# An antibody Fv against a DUF4828 domain

The surface covered by the antibody combines a loop bearing an arginine, a tyrosine-rich stretch of loop and strand, and an acidic patch around a short helix. It belongs to a DUF4828 domain-containing protein from Liquorilactobacillus. All structures and rankings here came from computation, and no affinity was measured.

Target sequence: MNISNRYIGKWNFKDDINGRVHILQITKTLNILIDNRELPGKIVHLDEKELLFLDTYGYHLRVDVSEDRPISLFDEADNQVYPVTRCENLGKTEVTKGK

Starting Fv: VH: EVQLVESGGGLIQPGGSLRLSCVVSGFTVSSFRMSWIRQAPGKGLEWVSVIETSGSTGYADSVKGRFTISRDSSQNTLYLQMNSLRAEDTAVYYCARVTRNSIAWGQGTLVTVSS VL: DIQMTQSPSPLSASVGDRVTITCQASQDFGTQVNWYQQKPGKAPKLLIHDADILEAGVPSRFSGSGSGTDFTFTISSLQPEDIATYYCQQQYGYKLTFGGGTKVEIK

Modelled complex:
């Protein structure tokens, strides 16, 4: 069983001020992207309950898991905990390609 | 609304001591990385010191051993204790809240070190 | 030690000119460079973060580009209110490093 698989994917979270939706992406190689921009850093802890990432600014991101599913993101830079949900991937129906 | 208000600047002789204060509002001083940044008259911006949310501190080499950053959460205030002041410490000192993407600045307080 | 080398300094241009300021980092920091505008007697104001992301409310004539060690800040058509000193800034860990500044003047 690969512990990292529960973290891999795209996760929605909202800032509390504006209600804007942001996307956390965790790749198969455990790179972190926020809103499609890579956040440089390294994984400093990973288990079945949490992923802890240290960015190059020296801030931690922590993804917490309940029942094998990410439920929250703590961002130290903002001093905020954000509930997360998996991005709903609306597959495109077959459309006529621009010809 | 985030506000940072510096005070405690003034004229001091070389070798003297001075404590700067920065009262913050709109956030808790201990919940964010806080820094002091200075600017000598007519010169560029220079980072001076940081205190992390953990309480860990860091200093520029030019001030290490002479300056001490601290905070008091009950007064929501950041401090910079400056000892053994030198002419090259003459600057406007800015209090700063540092996040990943931005710095929130105060308006600064002037420290002049002159005989 | 991390250094940010900024050029030109100073810079004179006419209203309507394209202004280009460059900043070279001593180490590769990806896109982790910000640009600030400072007017006399005021605190610096963030214009661009992460090399090319324009801050809300900042006019579209301002732009940034670059990654690695070479970064560029551009004013596409200089306006009188753009007279200021401009700084590139980098952060690695908790340390902040600023370029030397570029004073932009109208000739």

Numbering is sequential along each chain. Antibody residues are marked heavy or light, and unmarked residues are the target's.

In the starting model, heavy R100 lay against target L39, Y57, Y59 and A77 and formed salt bridges with D55 and D75. Heavy S31, F32 and T53 met N79, D78 and E76, respectively. Light D50 and D52 paired with R37, while light CDR-L1 and CDR-L3 covered T56 and Y57.

A script chose the replacements. Each variant was built on the best design so far, the template, and its replacements were carried forward only if it ranked higher.

## The acidic patch and the tyrosine stretch

Heavy F32W + T53S + T99N scored about level with the template. Heavy W32 only grazed target D78, against which the phenylalanine had rested, and heavy S53 lost the threonine's hydrogen bond to E76. Heavy position 99 remained peripheral. These contacts with the acidic patch therefore seemed dispensable.

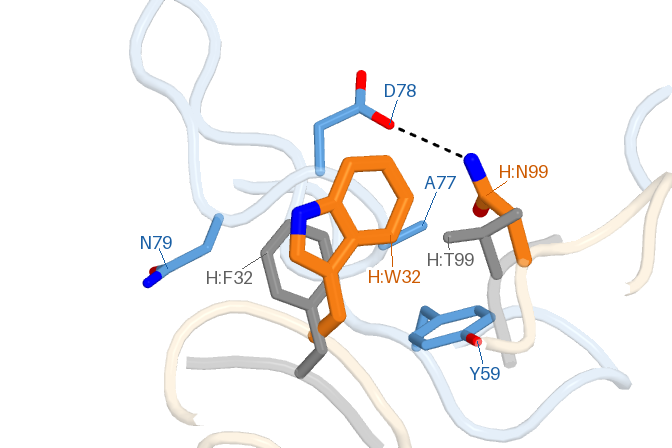
Heavy F32W and T99N beside target Y59, A77, D78 and N79, with old side chains gray, new ones orange and target residues blue. The close-ups each come from a single predicted structure, whose polar contacts are dashed; a bond that most other predictions lack is treated as absent in the text.

Heavy F32L + light G93R also left the ranking essentially unchanged. The leucine took over the contact with target D78, and light R93 kept the main-chain hydrogen bond to T56, an interaction that requires no particular side chain.

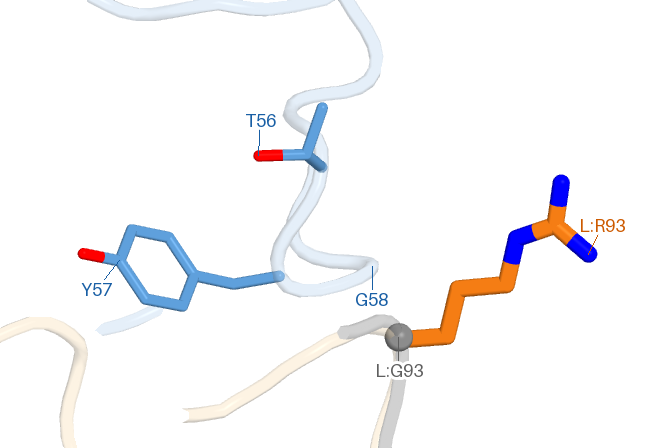
Light G93R near target T56, Y57 and G58.

Heavy R33V + light G93I was a poorer predicted binder. Heavy R33, in CDR-H1, had lain against target Y59 and hydrogen-bonded to the Y57 backbone. Valine still contacted Y59, adding a backbone hydrogen bond, but lost the link to Y57. Light I93 touched T56 without the main-chain bond, perhaps because branching near the backbone constrained the loop. New contacts elsewhere did not compensate.

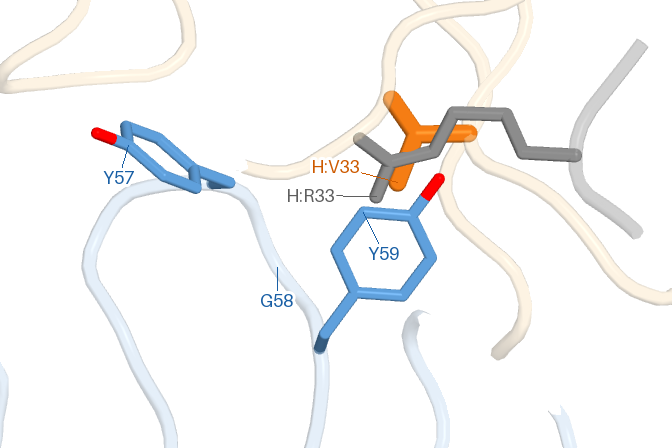
Heavy R33V beside target Y57, G58 and Y59.

Heavy F32Y + light D52Q + Q91V ranked far lower. The complex could not be modelled reliably, so only the old contacts offer clues. Light D52Q removed a charge that had paired with target R37, and light Q91V shortened a side chain resting on Y57. Either may have mattered, as may the hydroxyl added near D78.

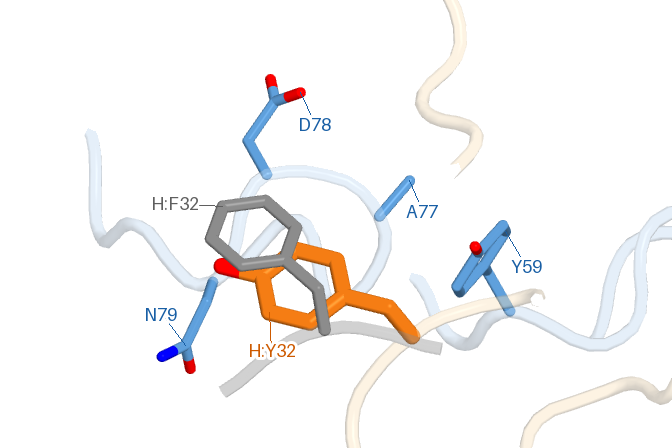
Heavy F32Y with target Y59, A77, D78 and N79.

Heavy R33S + T99I scored far below the template, and its placement was uncertain. Serine probably could not span the distance from heavy position 33 to the target Y57 backbone. The isoleucine, replacing a CDR-H3 threonine that had only brushed Y59 and A77, may also have contributed.

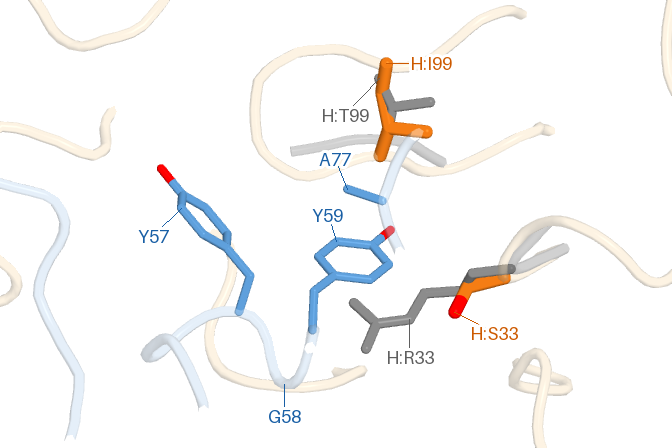
Heavy R33S and T99I, laid onto the template's pose, near target Y57, G58, Y59 and A77.

Heavy V98I + light Q32Y + Q91N was predicted to bind much worse. No dependable complex emerged. Both light glutamines had touched target Y57, with light Q32 also hydrogen-bonding to it and to T56, while the heavy V98 backbone had bonded to Y59. Reshaping several neighbors of these tyrosines at once may have spoiled the fit.

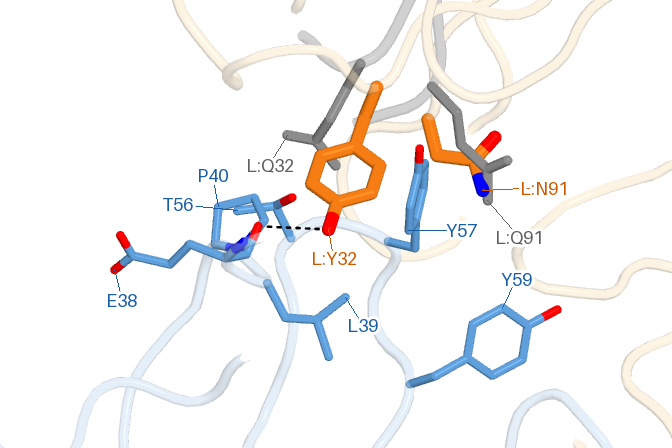
Light Q32Y and Q91N among target P40, T56, Y57 and Y59.

Heavy F32L + R33I underperformed badly in silico and yielded no trustworthy structure. Because the leucine had been tolerated earlier, suspicion fell on heavy I33, whose hydrocarbon side chain could not reproduce the arginine's hydrogen bond to the target Y57 backbone.

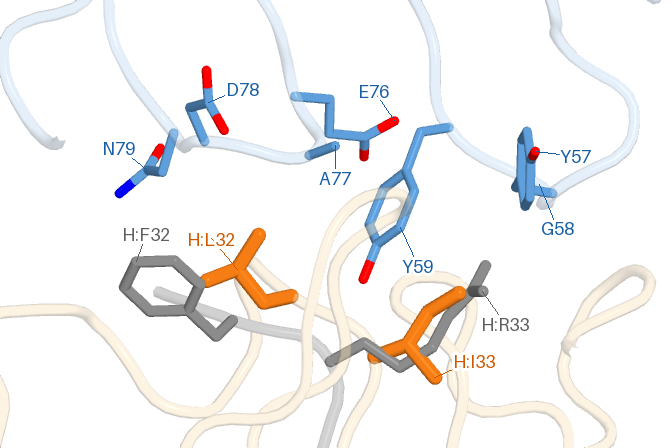
Heavy F32L and R33I near target Y57, Y59, D78 and N79.

Heavy F32L + light Q91D + Y92S likewise ranked far lower, with the binding mode unresolved. The CDR-L3 replacements were the likelier cause: they shortened side chains that had rested on target Y57 and T56, and added negative charge near an already acidic surface.

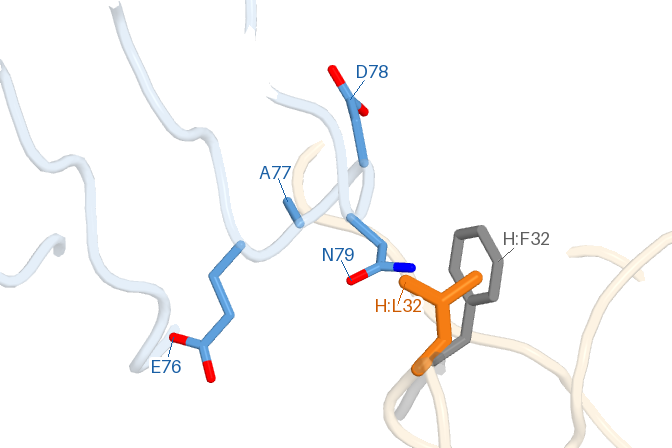
Heavy F32L, laid onto the template's pose, beside target E76, A77, D78 and N79.

## The R37 loop and its neighbors

Heavy R33M + light Q32V + D50I was a much poorer predicted binder, and the model could not settle on an orientation. Each replacement exchanged a hydrogen-bonding side chain for a nonpolar one. The losses included the charge of light D50, in CDR-L2, which had paired with target R37, but their separate costs could not be distinguished.

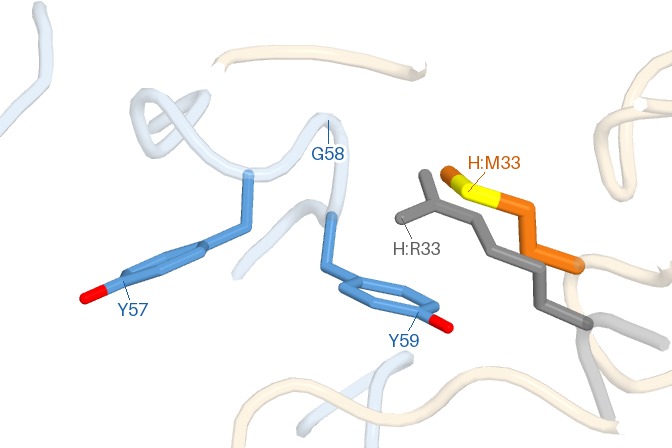
Heavy R33M beside target Y57, G58 and Y59.

Light D50E + I53E + G93V scored far below the template, again without a credible complex. More negative charge near target R37 was evidently not enough. Glutamate may have overshot the aspartate's position, the nonpolar contact of light I53 with R37 may have been needed, or the branched light V93 may have disturbed the backbone beside T56.

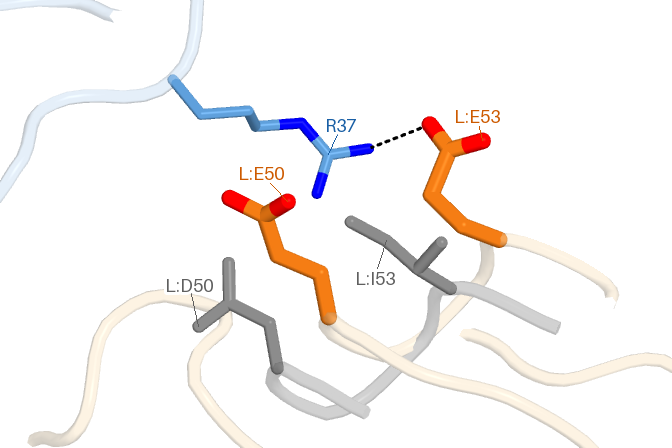
Light D50E and I53E around target R37.

Heavy S31G + light Q32R + L96I ranked higher and became the template. The replaced positions offered little explanation. Glycine gave up the serine's hydrogen bond to target N79, light R32 abandoned the glutamine's contacts and approached the like-charged R37, and light position 96 stayed clear of the target. However, heavy R33 gained a hydrogen bond to Y59 and light T31 now rested on Y57, suggesting a closer fit around the tyrosines.

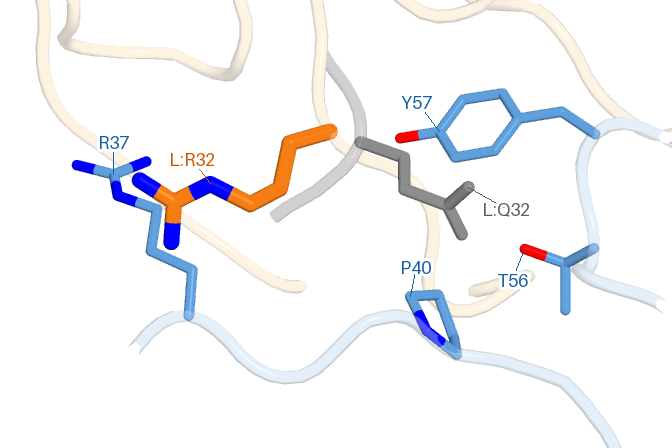
Light Q32R with target R37, P40, T56 and Y57.

Light R32Y + D52Q + G93W was predicted to bind worse than this new template. Light Y32 removed the like-charge pairing and lay against target R37, and light W93 reached L54 and G58 while keeping its main-chain bond to T56. Yet light Q52 offered only a neutral hydrogen bond to R37, and the salt bridge from light D50 vanished too. The added aromatic surface apparently could not repay the lost charge pairing.

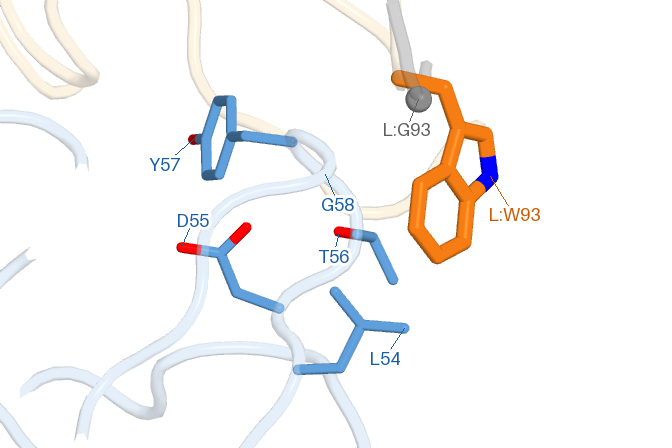
Light G93W beside target L54, T56, Y57 and G58.

## Y57, Y59 and the surrounding loops

Heavy R33K + light V33P outperformed the template in silico, and both replacements were kept. Lysine stayed against target Y59, although it lacked the arginine's hydrogen bonds in this model. Heavy T99 gained a backbone hydrogen bond to Y59 and contact with A77, and light R32 bonded to the E38 backbone. The slimmer lysine may have let the loops settle, or the proline, which made no lasting target contact, may have stiffened CDR-L1.

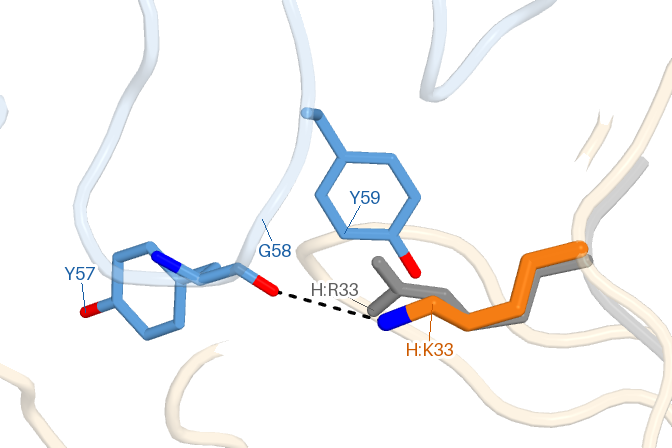
Heavy R33K next to target Y57, G58 and Y59.

Heavy K33W + R100H ranked far lower. The tryptophan covered target G58 and Y59 and hydrogen-bonded to E76. Heavy H100 still touched Y57 and Y59 but lost L39, A77 and the salt bridges with D55 and D75. Histidine is shorter than arginine and usually uncharged, so leaving those aspartates unpaired was probably a major cost.

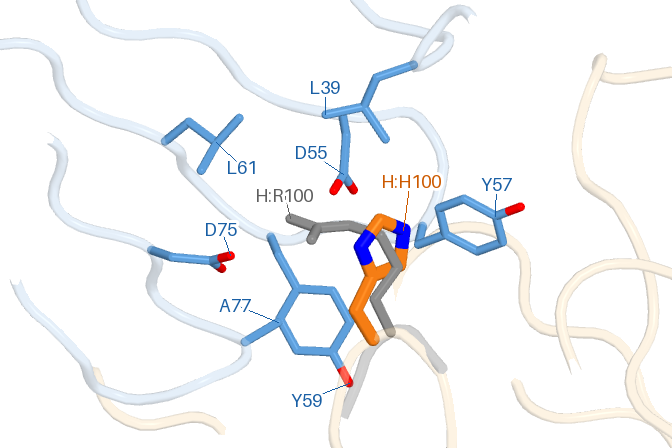
Heavy R100H among target L39, D55, Y57, Y59, D75 and A77.

Heavy G31S + K33R + light T31N scored below the template. The restored serine touched target N79, the restored arginine hydrogen-bonded to Y57, G58 and Y59, and light N31 added a bond to T56. Meanwhile, heavy T99 and light Q91 lost their hydrogen bonds to Y59. Extra bonds at the replaced positions thus seemed to come at their neighbors' expense.

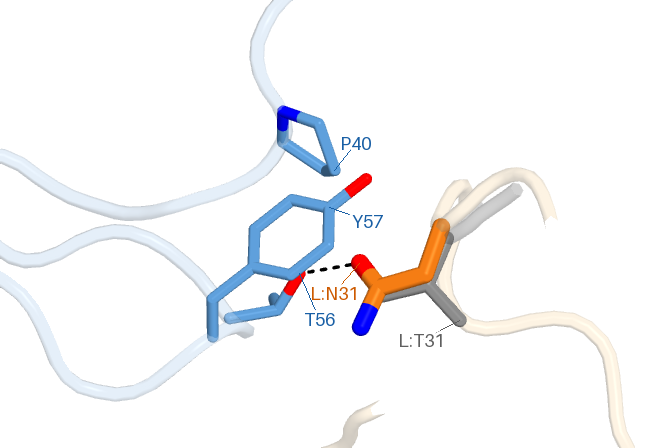
Light T31N near target P40, T56 and Y57.

Heavy T99L + light A51T + Y94D was a better predicted binder and was adopted as the template. The contacts did not explain the gain. Heavy L99 only skimmed target Y59 and A77, losing the threonine's backbone hydrogen bond, and neither light position engaged the target consistently before or after.

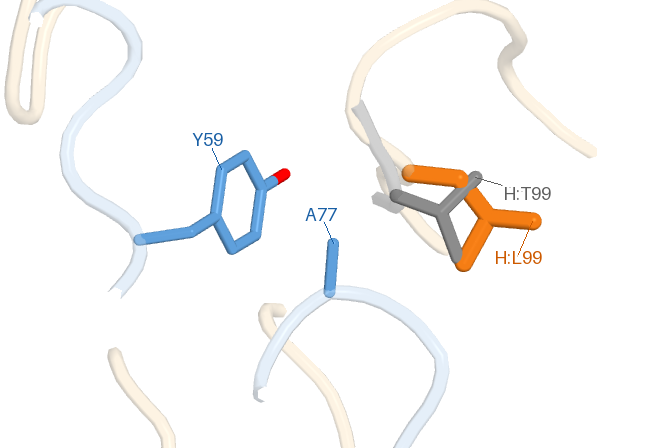
Heavy T99L beside target Y59 and A77.

Heavy G31N + light R32F + Y92L was predicted to bind much worse. The asparagine gained contact with target N79. Light F32 rested on P40 and kept its backbone bond to Y57, but lost the arginine's hydrogen bond to the E38 backbone, while light L92 largely withdrew from T56. These losses may have outweighed any relief from repulsion by R37.

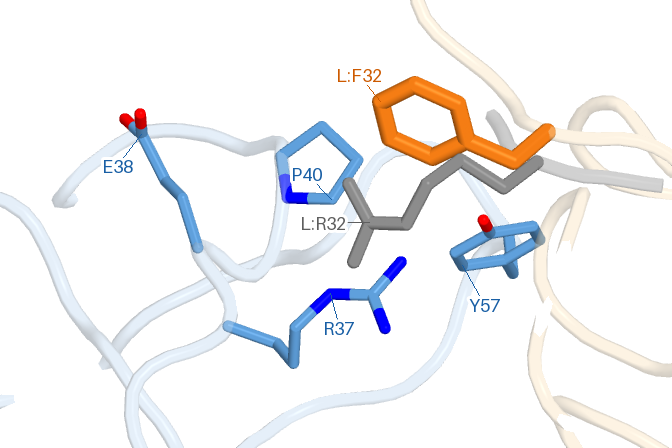
Light R32F with target R37, E38, P40 and Y57.

## The interface as a whole

The best design carried heavy S31G + R33K + T99L and light Q32R + V33P + A51T + Y94D + L96I. It ranked far higher than the starting Fv, and its interface was modelled with confidence.

Final Fv: VH: EVQLVESGGGLIQPGGSLRLSCVVSGFTVSGFKMSWIRQAPGKGLEWVSVIETSGSTGYADSVKGRFTISRDSSQNTLYLQMNSLRAEDTAVYYCARVLRNSIAWGQGTLVTVSS VL: DIQMTQSPSPLSASVGDRVTITCQASQDFGTRPNWYQQKPGKAPKLLIHDTDILEAGVPSRFSGSGSGTDFTFTISSLQPEDIATYYCQQQYGDKITFGGGTKVEIK

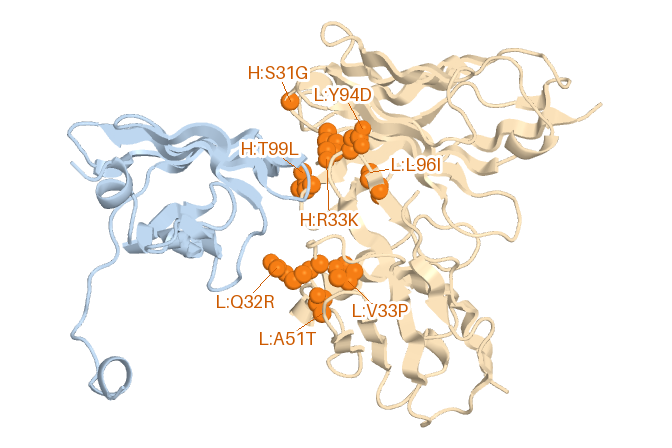
The final complex, with the target pale blue, the Fv pale orange and side chains that differ from the start as orange spheres.

Because replacements always came in groups, the preferences at single positions are inferences. The predictions favored an arginine at heavy 100, long enough to lie along target Y57 and Y59 and pair with D55 and D75. Heavy 33 suited a long, positive side chain against Y59, preferably lysine, which in the final model also bonded to the Y57 backbone. Target R37 was best met by aspartates at light 50 and 52, with isoleucine at light 53.

Around T56, Y57 and Y59, the predictions favored light Q91 and Y92 and main-chain hydrogen bonds from heavy V98 and light G93. Arginine suited light 32 despite nearby R37. Near D78 and N79, glycine sufficed at heavy 31, and heavy 32 tolerated several large hydrophobic side chains.

The predictions argued against short or nonpolar residues at heavy 33, histidine at heavy 100, aromatics at light 32, shorter side chains at light 91 and 92, and valine or isoleucine at light 93. Above all, they favored keeping the salt bridges and the fit around the target's tyrosines over adding peripheral contacts.